# Side-chain swaps in a minibinder against ribosomal RNA large subunit methyltransferase H

The target is ribosomal RNA large subunit methyltransferase H from Betaproteobacteria.

Target sequence: MRSLVLSLGHRPAAWIDEACKQYSSRLPKDWEIQWRELRAEPRSPSSPACQYMLREAQRIETSLQSGSFVMVALDERGSRLNSLQFAAQCGKWHEQGEQPAFVIGGADGLHPRIRDQAKLNLQLSSFTLPHGLVRVVIAEQLFRAWSILQQHPYHRA

Starting binder: KKKFTKEDEEEYEEVSRLLRIIELLFKQFKKAKKSGGSVDEEDEKFAEELRKFAEKALRENDELKKLLQ

Structure prediction before any mutation:
Amino acid sequence: MRSLVLSLGHRPAAWIDEACKQYSSRLPKDWEIQWRELRAEPRSPSSPACQYMLREAQRIETSLQSGSFVMVALDERGSRLNSLQFAAQCGKWHEQGEQPAFVIGGADGLHPRIRDQAKLNLQLSSFTLPHGLVRVVIAEQLFRAWSILQQHPYHRA
Amino acid sequence: KKKFTKEDEEEYEEVSRLLRIIELLFKQFKKAKKSGGSVDEEDEKFAEELRKFAEKALRENDELKKLLQ
């Protein structure tokens, strides 16, 4: 199962990338994580948040048109999956030849049109995570999901 | 008094994982600072944000640990 992590903003600092690699480098090639950064819309004090969130949503949609992705919106009000449930979901994507795209919103979150069209609205944590922490948590969760699937008797038998 | 639940156990494990991830981030941050010039003001601000988040998470984890034994 190859996956895409799509985020709004600048490329993360190297030391944050190194933390991600502690998990992503341990994945097999067919579980490779692709990282993509889209430009965030400039914030204006005179503009409502929904205006630049909509433009960011349009960038997300355009970025995903180039492939057959299963959109997964990272949403604090989304579905909470424990490690076994998330691994099971990853297993289904893997068996069906699907590629999830995990979408991280900008500073104000994701426009409702992204949440409405996503196949899954995923609550990554019961905490509101600092934005720079989110990508490392995704890398760890994907490695954990793969590890669970490798240890499940079905996969080893 | 409130009894330990399966949800409390799952939350304890989630918080513990977050703390391990943050510990990893601090390890990489320290390494980057030793190299010099690869850490800027925004990195320092983010590291401080992580420290504050970790302190809150640690307090919650200690409360859950008391419930779990």

All structures and outcomes here were computed rather than measured, and real binding may differ.

## Around target R144 and W15

The first mutant made the binder swaps R17→V/A32→E/D43→A. R17 had rested against target R144, a like charge, while A32 and D43 lay against target W15, with D43 hydrogen-bonded to it. Were the binder to take on these swaps, the predicted result would be a loss of binding, so the starting design remained the reference. V17 met target E140, and E32 and A43 still touched the tryptophan, but the hydrogen bond was gone. Losing that bond, or placing a charge beside the ring, may have outweighed any relief of repulsion, though no swap was tested alone.

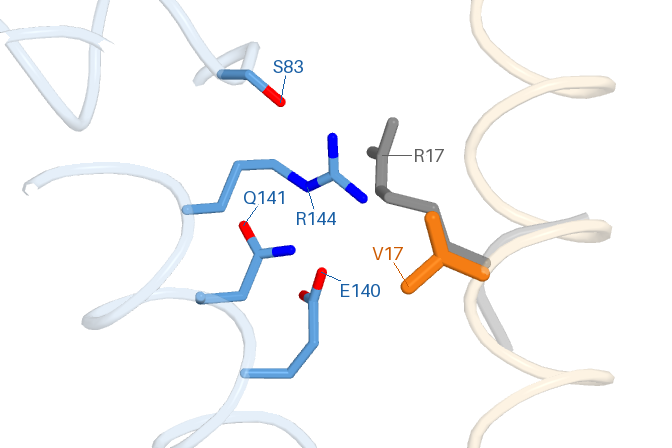
R17→V near target E140 and R144, with the old side chain in gray, the new one in orange and target residues in blue. Each close-up shows one of several predicted models, with close polar atoms joined by dashes; some don't hold up in repeat predictions, and the text doesn't count them.

In Q28→L/E60→K, the original glutamine had touched target W15, E18 and A19, and the glutamate had leaned on target F127. Modelling placed this mutant above the reference, and it became the new reference with both swaps carried forward. L28 lay against target E18 and A19, and K60 stayed on F127. Leucine plausibly covered the small, nonpolar A19 better than a polar amide had, but the charge reversal at 60 could also have contributed.

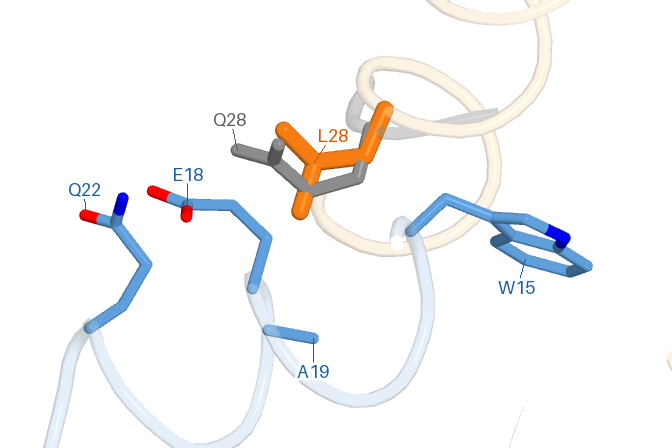
Q28→L among target W15, E18, A19 and Q22.

## The target loop from S125 to P130

L18→Q/R59→A/L67→K changed a leucine that sat against target F127 and L129, along with two residues that had no lasting target contact. The mutant was expected to bind as well as the reference, which was kept. Q18 hydrogen-bonded to target S125, binder E11 gained a hydrogen bond to target S126, and binder E14 lost one to the same serine. New polar contacts may have offset the lost hydrophobic ones.

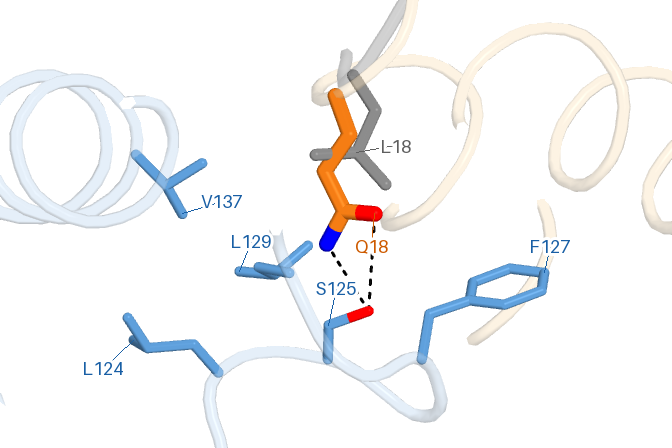
L18→Q beside target S125, F127 and L129.

Next came R20→N/F53→L/R59→A. R20 had been near the like charge of target R144, F53 had spanned target F127, L129, P130 and L133, and R59 had no steady partner. Adopting these swaps was predicted to leave binding unchanged, and the reference stood. N20 made no lasting contact and L53 held on to F127 alone. However, binder F46 reached target P130 and L133, and binder L28 met target W15, so other side chains seemed to make up for the missing ring.

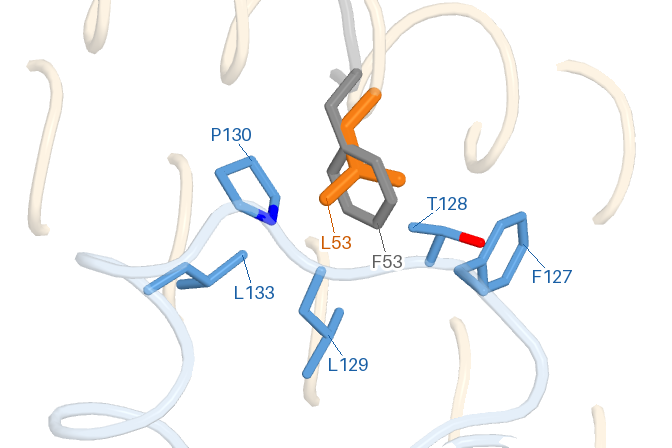
F53→L facing target F127, L129, P130 and L133.

L18→Q/F46→M again replaced the leucine on target F127 and L129, together with a phenylalanine that touched target W15, I16 and G132. The computed comparison put it level with the reference, and neither swap was retained. Q18 bonded to target S125 as before, with the same shift at target S126 from binder E14 to E11. M46 kept target W15 and G132 but lost I16, while binder I21 gained target L133 and binder L50 gained W15. A flexible, nonpolar methionine was apparently an adequate substitute for the ring.

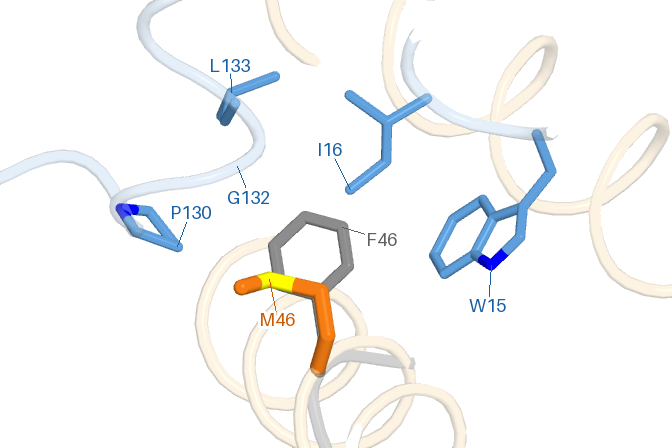
F46→M near target W15, I16 and G132.

E14→V/R59→A paired the swap at the noncontacting R59 with one at a well-connected residue. E14 had formed a salt bridge with target R80 and hydrogen bonds to target S125 and S126, including the latter's backbone. This mutant was predicted to bind about as tightly as the reference, which stayed in place. V14 simply rested on target S125, while binder R17 gained contact with target E140 and binder E49 with target P130. Polar groups must shed water to pair up, so the glutamate's network may have been worth less than it appeared.

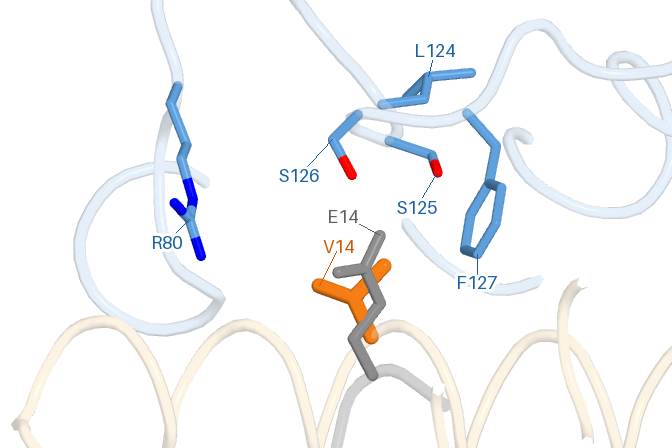
E14→V beside target R80, S125 and S126.

## Near target R144, R80 and F127

Of the residues changed in R20→N/K34→N/R51→K, only R20 had approached the target, lying close to its R144. With these swaps the model forecast no change in binding, and they were set aside. None of the new residues made a steady contact. Removing the like-charge pairing had again brought no gain, perhaps because water screened the two arginines.

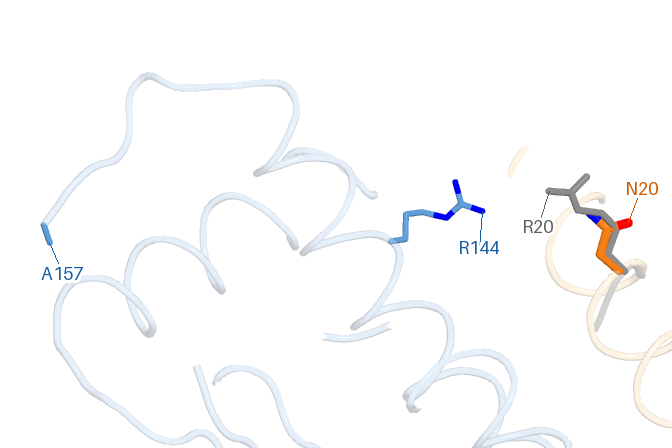
R20→N near target R144 and A157.

E11→L/A47→V/A57→L altered three residues with little hold on the target. E11 had grazed target R80, A57 had only just reached target F127, and A47 had no stable contact. The prediction ranked this mutant above the reference, so it took over as the reference and all three swaps were carried forward.

L11 and L57 both settled against target F127, and V47 reached target W15. Binder E14 also drew up against target S126 and F127, while binder K60 left F127 and binder R17 came near the like charge of target R80. The likely reason for the gain was fuller burial of the two aromatic rings by nonpolar side chains, although the share of each swap was unknown.

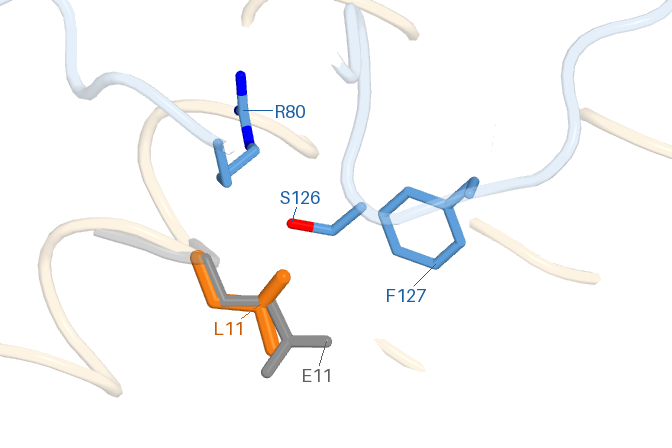
E11→L beside target R80, S126 and F127.

## The target helix from W15 to Y23

L24→K/L25→W replaced neighboring leucines. L24 had lain across target A19, Q22 and Y23, and L25 against target W15, A19 and V136. The mutant was expected to bind far less tightly than the reference and was dropped. K24 only brushed target Y23. W25 kept the leucine's partners and added target I16 and L133, but binder L28 lost target W15 and binder F46 lost L133. The bulky tryptophan may have crowded its neighbors, or the lysine may have brought a charge into an unsuitable spot. Touching more target residues did not imply a better fit.

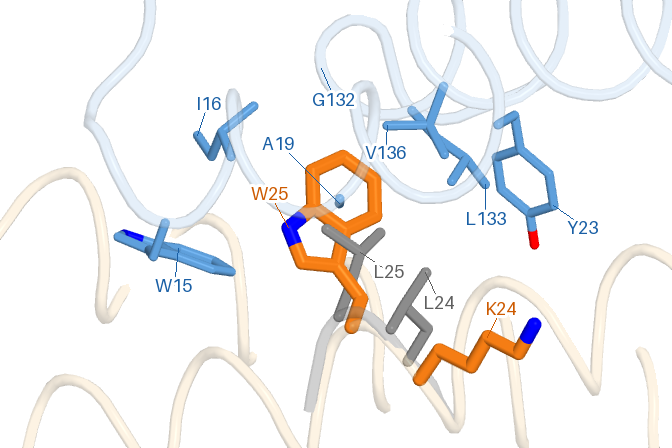
L24→K/L25→W facing target W15, I16, A19, Y23, L133 and V136.

L24→A/E49→D shortened the leucine on target A19, Q22 and Y23, as well as a glutamate that had skimmed target P130. Were the binder to carry these swaps, its predicted binding would stay about the same, so the reference was kept. A24 retained a faint contact with target Q22, and D49 still skimmed P130. Since L24 appeared dispensable, the previous large loss more probably came from what had been added, W25 or K24 or both, than from removing that leucine.

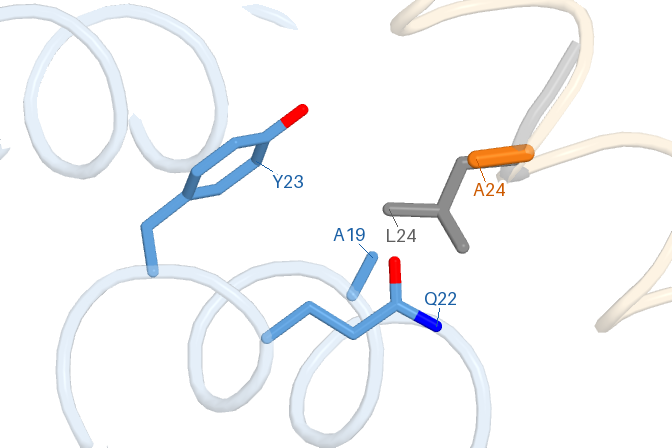
L24→A opposite target A19, Q22 and Y23.

In the reference, the residues changed by L28→A/F29→I/L50→T all touched the target: L28 at W15, E18 and A19, F29 at W15, and L50 at L133. Modelling placed the mutant below the reference, and it went no further. A28 lost target A19, I29 stayed on W15, and T50 left L133 and only grazed P130. Binder L24 also lost target A19 and binder L25 lost target V136, although L25 gained target I16 and binder F46 gained P130. Shrinking three hydrophobic residues together probably loosened the core of the interface, but no single swap could be blamed.

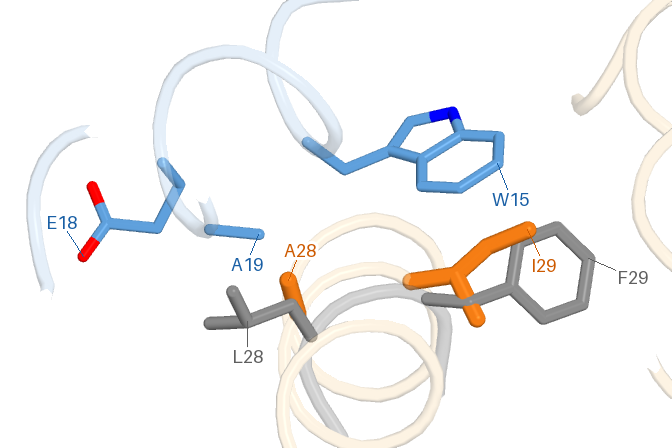
L28→A/F29→I beside target W15, E18 and A19.

## Around target F127, N82 and L133

E55→A/K56→Q removed two charges from the binder's second helix, where E55 had no steady partner and K56 lightly touched target F127. The mutant was predicted to bind as well as the reference, which remained. A55 stayed clear of the target, Q56 still brushed F127, and binder K60 returned to that ring. These charges seemed too peripheral to matter.

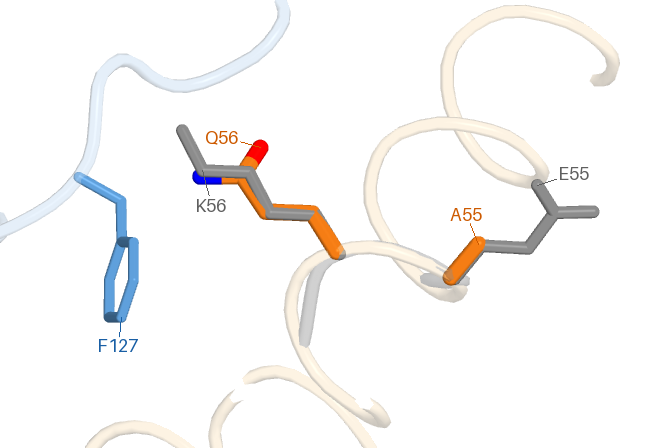
E55→A/K56→Q near target F127.

E10→D/E44→Y changed a glutamate that hydrogen-bonded to target N82 and another with no lasting contact. The computed result of these swaps was no change in binding, and they were not kept. D10, shorter by a carbon, only grazed N82, and Y44 found no partner. The hydrogen bond apparently contributed little, and a new aromatic ring added nothing without a target surface to cover.

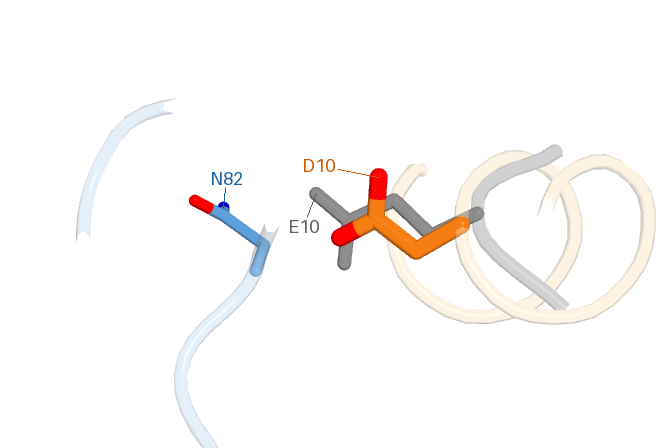
E10→D in the E10→D/E44→Y mutant, beside target N82.

E10→D/L67→K shortened the same partner of target N82 and put a charge in place of the noncontacting L67. The model set this mutant level with the reference, which was retained. D10 again lost the hydrogen bond and K67 made no steady contact, suggesting that neither position bore much load.

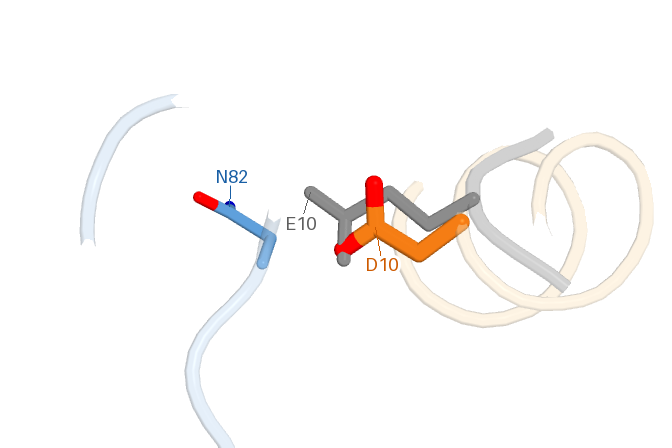
E10→D in the E10→D/L67→K mutant, beside target N82.

In I22→L/K66→A, the isoleucine had rested on target L133 and the lysine had no stable contact. The mutant was expected to hold the target as tightly as the reference, and the swaps were left out. L22 still met L133, and A66 stayed away from the target. Binder L50 gained target P130, while binder L28 lost target W15 and binder F46 lost L133. Position 22 seemed to accept either shape of a similarly sized hydrophobic side chain.

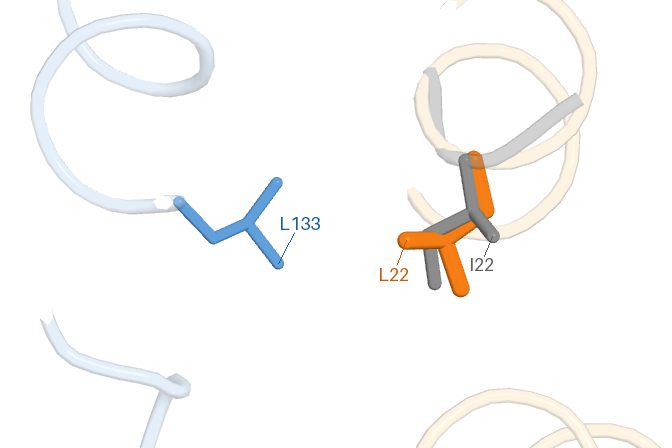
I22→L against target L133.

E9→A/F53→L/K56→Q combined the noncontacting E9, the phenylalanine spanning target F127, L129, P130 and L133, and the lysine at the edge of F127. Taking on these swaps was predicted to make no difference to binding, so the reference held. A9 found no partner, and L53 touched target residues 127 to 130 and L133 only lightly. Q56 closed in on F127, binder F46 and E49 met P130, and binder I22 lost L133. As in the earlier F53→L mutant, neighbors may have compensated for the smaller side chain.

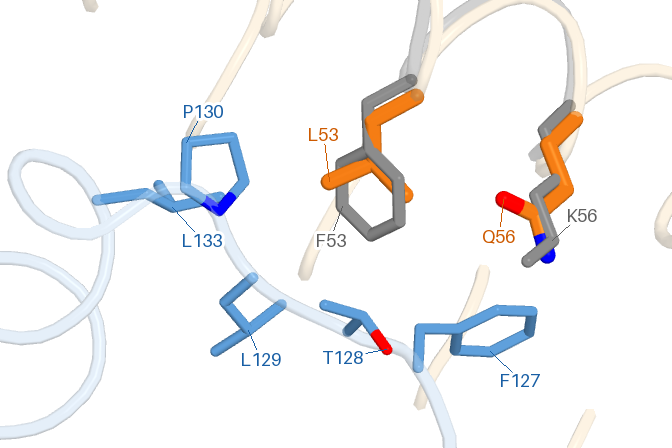
F53→L/K56→Q facing target F127, T128, L129, P130 and L133.

E10→D/E55→A joined the swap at the hydrogen-bond partner of target N82 with one at the unengaged E55. The computed comparison placed it alongside the reference, which was unchanged. D10 only skimmed N82 and A55 had no lasting contact. The bond to N82 had thus appeared expendable in every mutant that replaced E10.

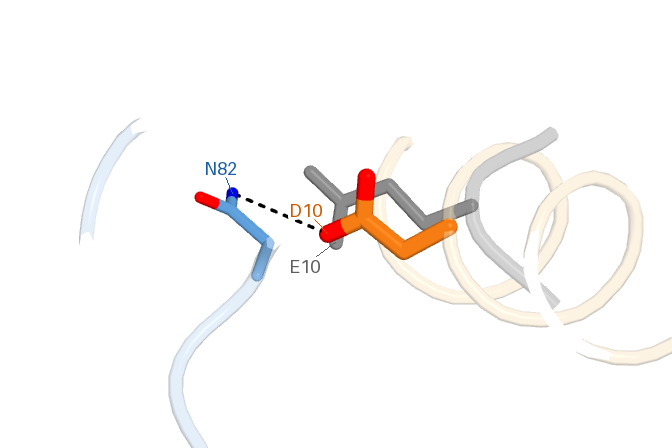
E10→D in the E10→D/E55→A mutant, beside target N82.

## What this target wants from a binder

The best design overall was the starting binder with E11→L/Q28→L/A47→V/A57→L/E60→K. It was predicted to bind better than the start, and its interface was modelled with confidence.

Final binder: KKKFTKEDEELYEEVSRLLRIIELLFKLFKKAKKSGGSVDEEDEKFVEELRKFAEKLLRKNDELKKLLQ

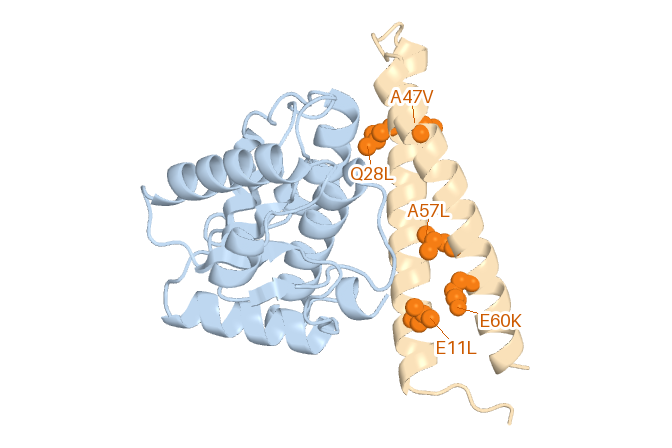
The whole final complex, with the target in pale blue, the binder in pale orange and side chains that differ from the start as orange spheres.

The predictions favored nonpolar cover for the target's F127 and W15. In the final binder, L11, V15, L18, F53 and L57 gathered at F127, while L25, L28, F29, A32, F46 and V47 surrounded W15, with D43 supplying a hydrogen bond. Between these sites, binder I21, I22, L25 and L50 covered the target helix bearing L133, V136 and V137. Both predicted gains included replacing small or polar residues at the margins of these patches with leucine or valine.

The models tolerated glutamine at binder position 18, leucine at 22 or 53, alanine at 24 and methionine at 46. They showed little dependence on the polar bonds of binder E10 and E14, and no reward for removing the like charge of R20 or altering residues that stayed clear of the target.

Above all, the predictions disfavored lysine at 24 together with tryptophan at 25. They also disfavored shrinking 28, 29 and 50 together, and the combination that replaced R17, put a charge at 32 and removed the D43 hydrogen bond. On balance they favored keeping that bond and fitting medium-sized hydrophobic side chains around the two target rings, without adding bulk or charge to the middle of the interface.